Reading mutations in a minibinder against a TF-B3 domain

The target is a TF-B3 domain-containing protein from Myrtoideae, possibly just one domain of it. Its site combines strands and loops that present hydrophobic, basic and small polar side chains.

Target sequence: MEKRLTHSDLGHLSRLLIGQDLVKSHFLRWMSEETVRQVESGQGADVIVRDMDTSSEHRLVFVFWASSGSYVLKGGWIKEFVKRRGLATGDEVGIYWEPIASEFHFSLLHRAN

Starting minibinder, 76 residues: SMSPPRARRIVAEFLSALRRFASGGATEDALDDVIDEAIHALEVMIARGASSRSIRRLRRIIRELERLRERVRRSQ

Modelled complex:
Amino acid sequence: MEKRLTHSDLGHLSRLLIGQDLVKSHFLRWMSEETVRQVESGQGADVIVRDMDTSSEHRLVFVFWASSGSYVLKGGWIKEFVKRRGLATGDEVGIYWEPIASEFHFSLLHRAN
Amino acid sequence: SMSPPRARRIVAEFLSALRRFASGGATEDALDDVIDEAIHALEVMIARGASSRSIRRLRRIIRELERLRERVRRSQ
Repeated sequence: MEKRLTHSDLGHLSRLLIGQDLVKSHFLRWMSEETVRQVESGQGADVIVRDMDTSSEHRLVFVFWASSGSYVLKGGWIKEFVKRRGLATGDEVGIYWEPIASEFHFSLLHRAN
Repeated sequence: SMSPPRARRIVAEFLSALRRFASGGATEDALDDVIDEAIHALEVMIARGASSRSIRRLRRIIRELERLRERVRRSQ
């Protein structure tokens, strides 16, 4: 899926917000039952997010926050992606689930400036 | 828009979490996690037009959680 980064995705919370409809349609059906249980239990699932542009892998946490009905990638988003890649508000990113490797794939698609 | 019952439930859930952490045994990591979720929930409540009362209550709970996290940090 493609997402344009918002101001809050670059804030101090160290999380990437992913729309619930996109998560259900693009990610959850391809994840193992155990991974889905971890994500939706509020503990979160430890996941690999592979940066396809730099050929690097990064550990984050994928979690459903039931209080807000939100899916997020957290646990290092600012350090491992925003700061490392110089991401800014309005940048477009691709986030894909790879079911064979059981990991997310990240790409920076467009710089806003 | 956010219904008043949903906003009240969110506030009640975080108030319950604050009470559990305040009773002891809280770790900095657990407090970091709940504070992040609470701040995000606050952003959603604001964006969806929750009442000023609900927003003020959740802000107060977040401040109390942050104070507790500071106490845990100092005790380590």

Structures here are modeled, so read every effect on binding as a prediction rather than a measurement. Residues belong to the binder unless labeled as the target's.

Helix 2 supplies most of the starting interface. D33 and E43 form salt bridges with target K74 and R15, respectively. D36 and I39 rest on target L13, while D36, E37 and H40 surround target W65. F14, from helix 1, meets target S67. This design is the first reference, the best so far, on which mutations are made.

As a variant of the reference, F14L+V44A is a far weaker predicted binder. F14 and V44 had covered target S67 and S68, and shrinking both may leave that loop poorly supported. The model finds no reliable placement, and the reference stays.

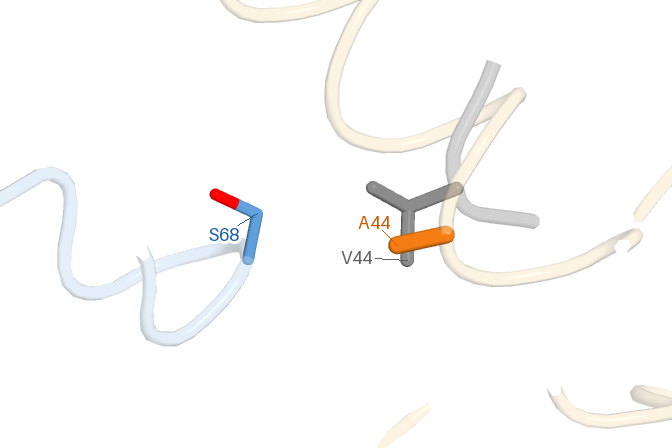
V44A beside target S68, with the old side chain gray, the new one orange and the target blue. Throughout, dashed lines are the polar contacts of just the one model drawn; only those that persist from model to model count as bonds in the text.

With H40T+S52E, the binder may well bind more avidly, the model suggests. H40 lay against target L17, W65 and S70 and hydrogen bonded to target S68 and S70. The smaller T40 keeps target W65 and hydrogen bonds to target R15. Nearby, D36 trades target W65 for a bond to the target S14 backbone, A41 reaches target S67, and E43 bonds to target S8. Position 52, in helix 3, has no lasting contact, so threonine reseating the helix is a plausible, though unisolated, cause. This design becomes the reference.

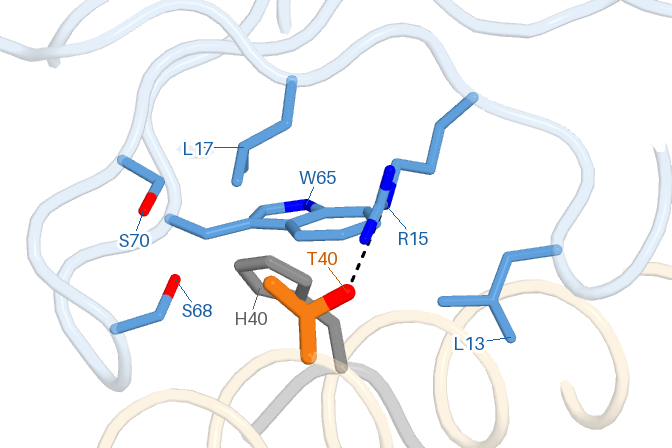
H40T among target R15, L17, W65, S68 and S70.

R6A+D33A+E37D is expected to weaken the complex greatly. The alanines cannot make R6's hydrogen bond to the target A66 backbone or D33's salt bridge, and aspartate shortens the side chain that spanned target W65 and hydrogen bonded to target S67. No dependable arrangement emerges.

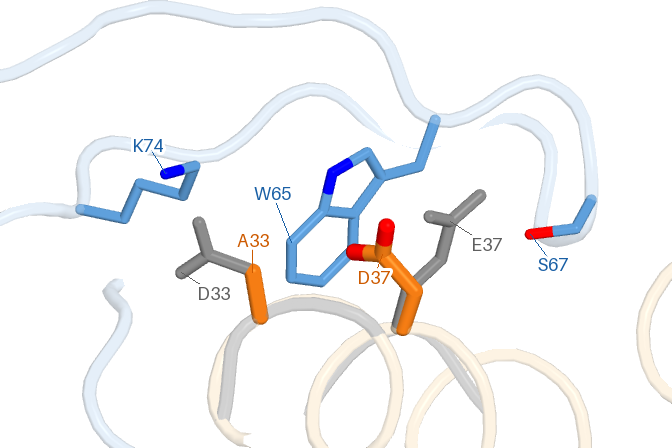
E37D and D33A laid onto the reference pose, near target W65, S67 and K74.

Relative to the reference, R6Q+D36S+A41I is computed to be a much weaker binder. R6 and D36 both bonded to the target backbone, and A41 sat against target S67, where isoleucine may be too bulky. The new contacts are too uncertain to confirm this.

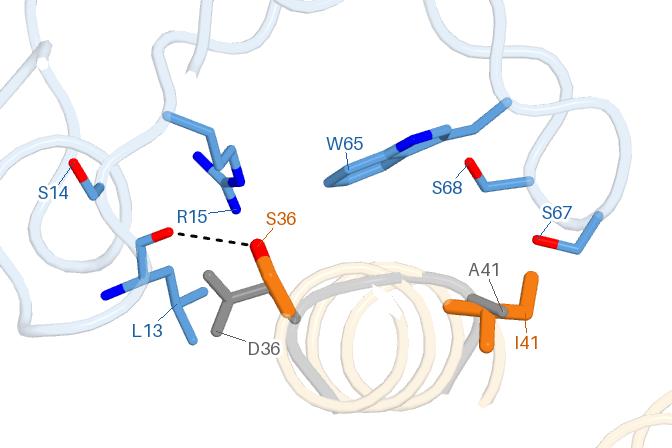
D36S and A41I with target L13, S14, W65 and S67.

With F14L+T40N+A41L, the binder is predicted to bind far less avidly. Both leucines change the surface facing target S67, while asparagine lacks the hydroxyl and methyl arrangement that appears to suit target R15 and W65. The design has no convincing docked position.

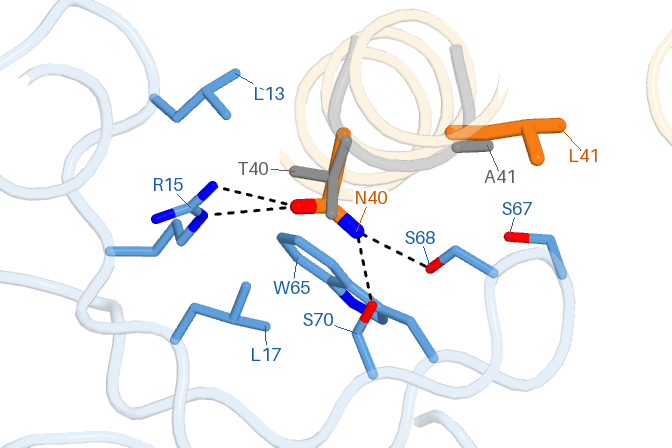
T40N and A41L with target R15, W65 and S67.

Note that R6Y+F14M+D36L is expected to weaken the complex sharply. L36 spreads across target L13, R15, W65 and K74 but gives up the backbone hydrogen bond. Y6 and M14 only graze the loop around target S67, and A41 leaves that serine as I10 and E37 settle against it. Wider hydrophobic contact at one position does not guarantee a better interface.

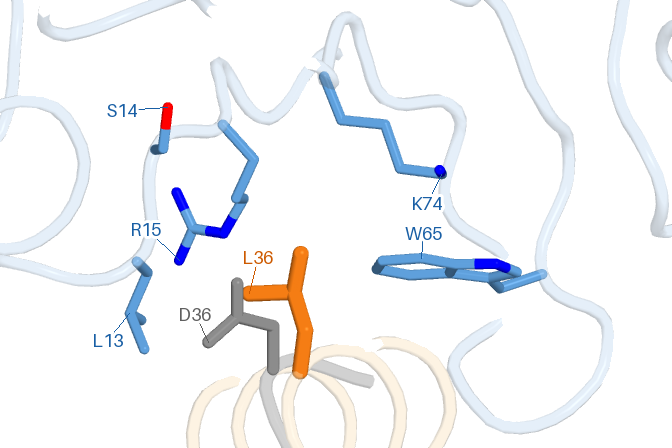
D36L among target L13, S14, R15, W65 and K74.

Made again on the present reference, F14L+V44A gives a weaker predicted binder. A44 still meets target S68, I10 leans on target S67, and R48 bonds to the target S68 backbone. L14, however, loses hold of target S67, suggesting that the phenyl ring's reach matters.

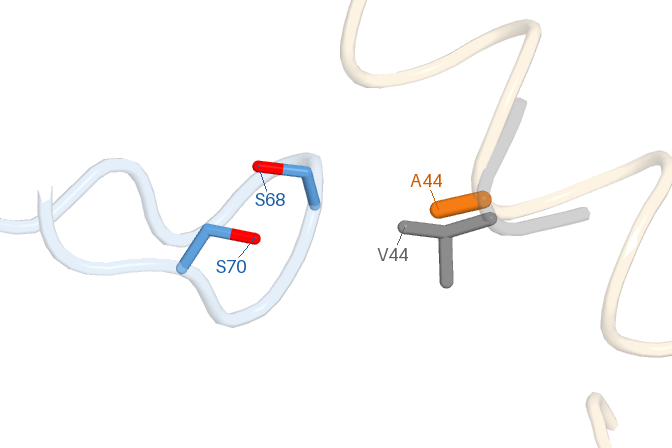
V44A near target S68 and S70.

With I10R+D33R+E43D, modeled binding is much poorer. I10 only brushed target S67, but both acids made salt bridges. No clear pose forms, perhaps because R33 would repel target K74 and D43 would fall short of target R15 and S8.

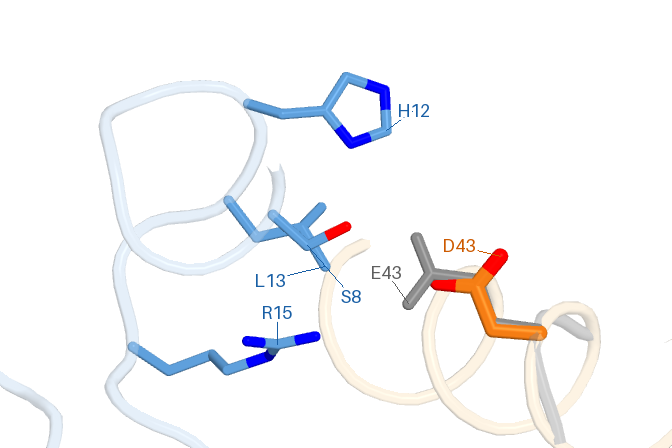
E43D laid onto the reference pose, near target S8 and R15.

F14T+E37W+A41Q is expected to destabilize the complex severely. All three original residues touched target S67. Removing one ring while enlarging the other two side chains probably spoils the fit there, though the model cannot place this design reliably.

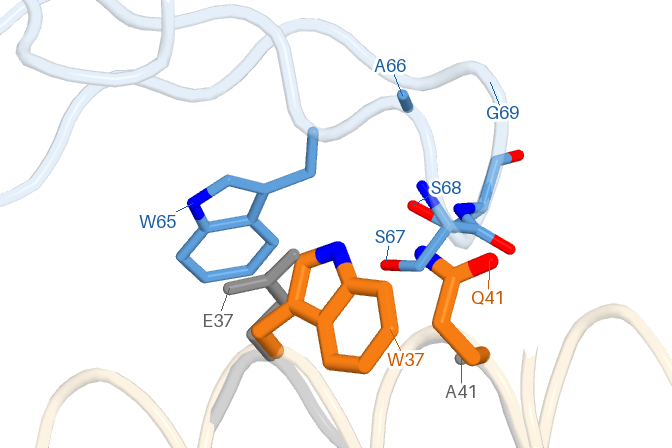
E37W and A41Q overlaid on the reference pose, beside target W65 through G69.

As a variant of the reference, R6T+E37Y is a far weaker binder in the prediction. Threonine likely cannot reach the target A66 backbone as arginine did, and tyrosine puts a rigid ring where glutamate served target W65 and S67. The binding geometry is unresolved.

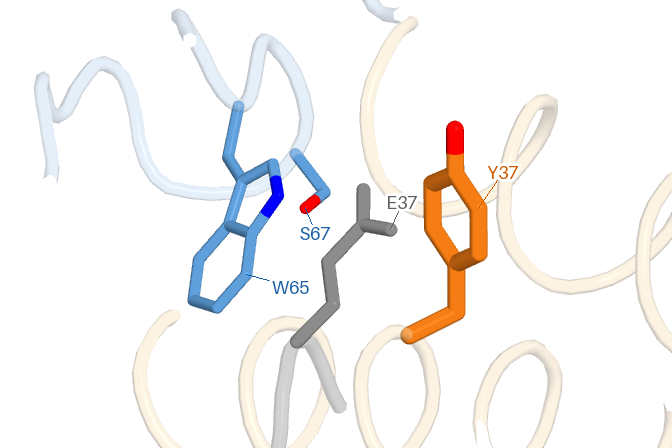
E37Y laid onto the reference pose, with target W65 and S67.

With E37F+I39D, the binder is expected to bind far less tightly. Phenylalanine cannot keep the hydrogen bond to target S67, and aspartate would set a charge against hydrophobic target L13, where isoleucine lay. Either could explain the lack of a settled pose.

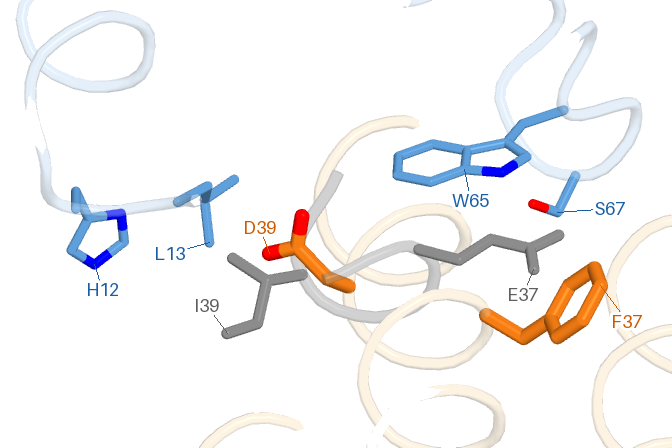
E37F and I39D overlaid on the reference pose, with target L13, W65 and S67.

F14L+E37I+I39Y is predicted to weaken the complex greatly. Position 37 again loses its polar tip, position 14 its ring, and tyrosine may crowd target L13. No trustworthy contacts are available to separate these effects.

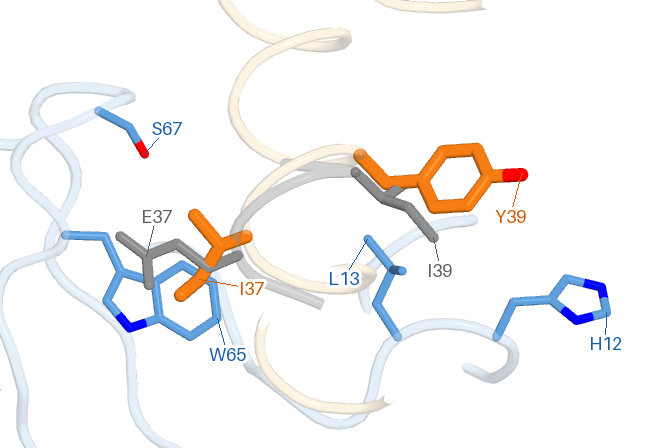
E37I and I39Y near target L13, W65 and S67.

Compared with the reference, I10Y+D33A+D36G is a weaker modeled binder. Y10 improves on isoleucine's glancing touch, lying along target S67 and S68 and bonding to the latter's backbone. T40 gains target L17, and A41 shifts to target S68 as V44 leaves it. But the salt bridge to target K74 disappears and G36 scarcely meets target L13, losses that seem to outweigh the gains.

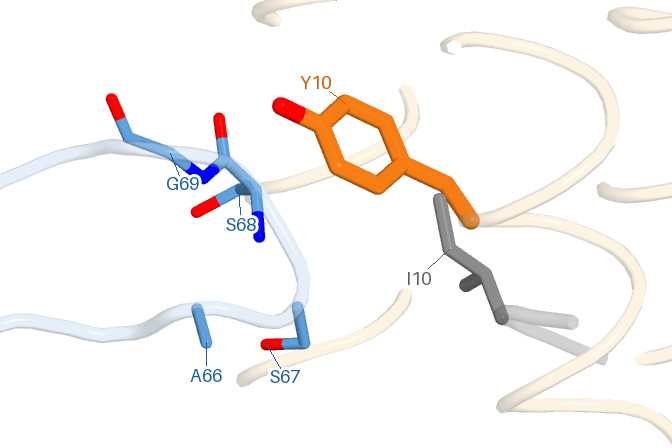
I10Y beside target A66 through G69.

With I10L+D36I+V44T, predicted binding falls steeply. L10 contacts target S67, I36 covers target L13 and W65, and T44 stays on target S68. The bond to the target S14 backbone is gone, but the contacts do not explain so large a drop.

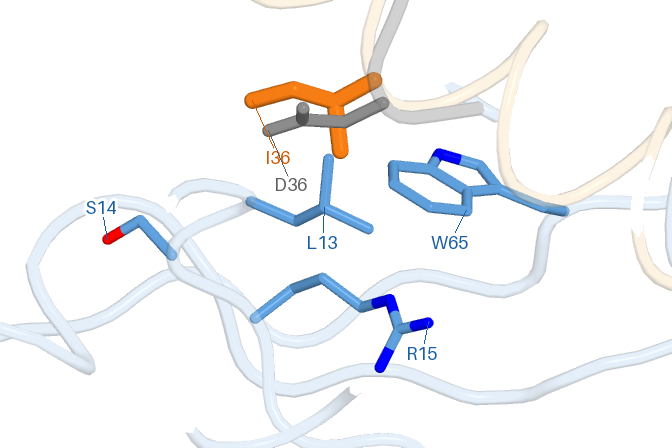
D36I with target L13, S14, R15 and W65.

I10R+E43G+V44P is expected to leave a much weaker complex. R10 brings charge near target S67, glycine removes E43's links to target S8 and R15, and proline may distort helix 2 where valine met target S68. The binder's position becomes uncertain.

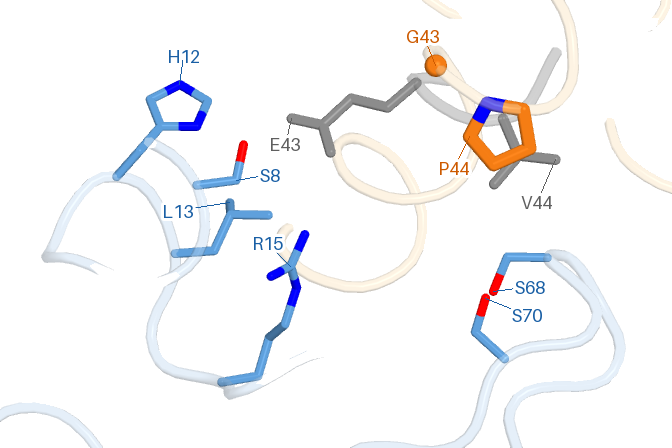
E43G and V44P laid onto the reference pose, near target S8, R15 and S68.

As a variant of the reference, E13M+D36A+R53E is a stronger predicted binder. M13 lies against target S67, whereas E13 had no stable partner. A36 keeps target L13 without the bond to target S14, so that bond appears dispensable here. Position 53 stays out of the interface. No mutation can be credited alone, and all three pass into the new reference.

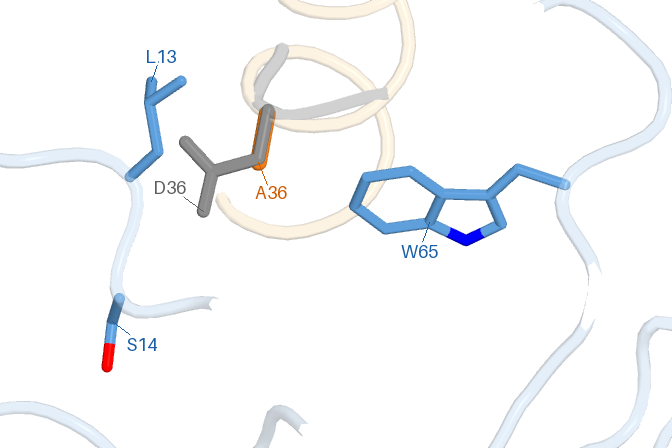
D36A beside target L13, S14 and W65.

With P4R+V44A+E64Q, the model suggests more avid binding. A44 retains target S68, and R48 gains a hydrogen bond to that residue's backbone, perhaps because alanine makes room. Positions 4 and 64 have no persistent contact before or after. V44A previously lost alongside F14L, which casts suspicion on the leucine, although the backgrounds differ. This design becomes the reference.

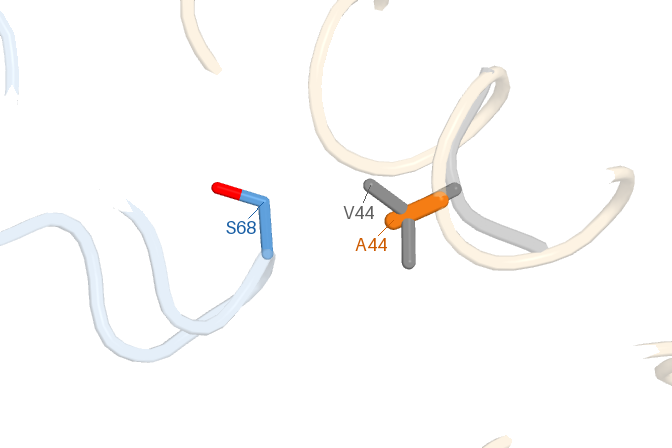
V44A next to target S68.

Note that F14M+R48N is expected to weaken the complex. M14 only skims target S67, where the ring sat firmly, and the shorter N48 loses the bond to the target S68 backbone. Both probably loosen the grip on the same loop.

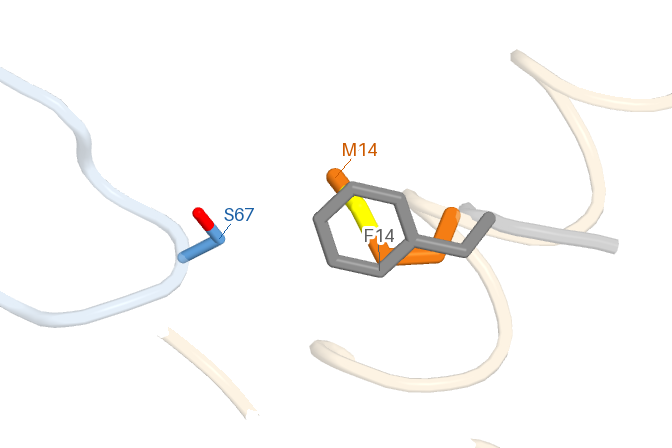
F14M next to target S67.

Against the reference, E37K+E43D is a far weaker predicted binder. Lysine reverses the charge beside target W65 and S67, on a site that already carries basic residues, and aspartate may not reach target R15 and S8. No credible pose results.

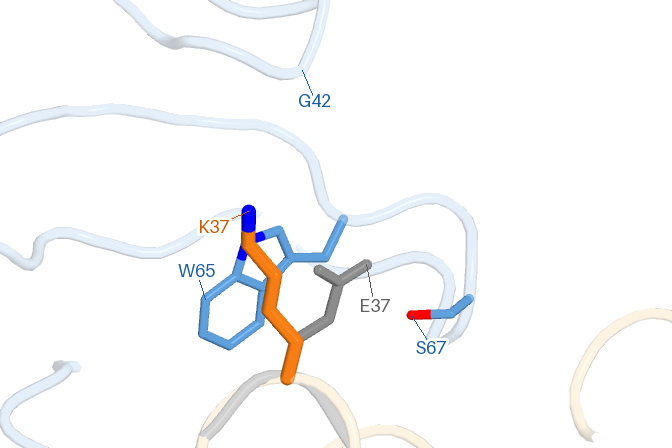
E37K laid onto the reference pose, near target G42, W65 and S67.

The best design overall carries P4R+E13M+D36A+H40T+V44A+S52E+R53E+E64Q. It is predicted to bind far better than the start, with a confidently modeled interface. In that model I10, F14 and A41 lie against target S67, while M13 is no longer a steady contact.

Final sequence: SMSRPRARRIVAMFLSALRRFASGGATEDALDDVIAEAITALEAMIARGASEESIRRLRRIIRQLERLRERVRRSQ

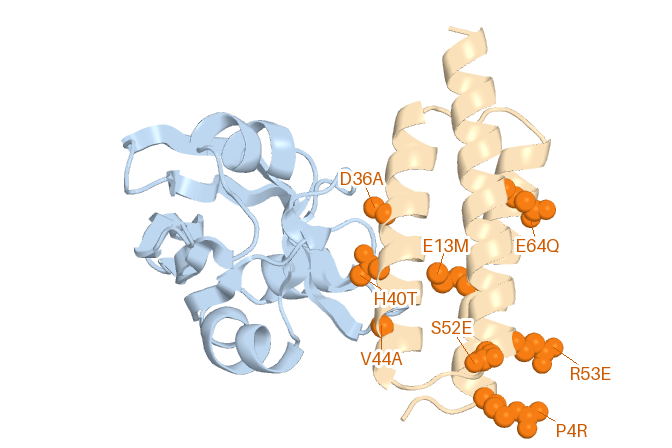
The final complex, with the target pale blue, the binder pale orange and side chains that differ from the start as orange spheres.

For this target, the predictions favor a helix 2 with well-placed acids: D33 for target K74, E37 for target W65 and S67, and E43 for target R15 and S8. Among them, they favor hydrophobic I39 on target L13, compact T40 between target R15 and W65, and alanines at 36, 41 and 44. Aromatic F14 and long, hydrogen-bonding R48 hold the target's serine loop. They disfavor shortening, removing or reversing those acids, replacing F14, adding bulk at 36 or 41, and putting glycine or proline in helix 2. Because the mutations always came in groups, each preference is an inference from the pattern across designs.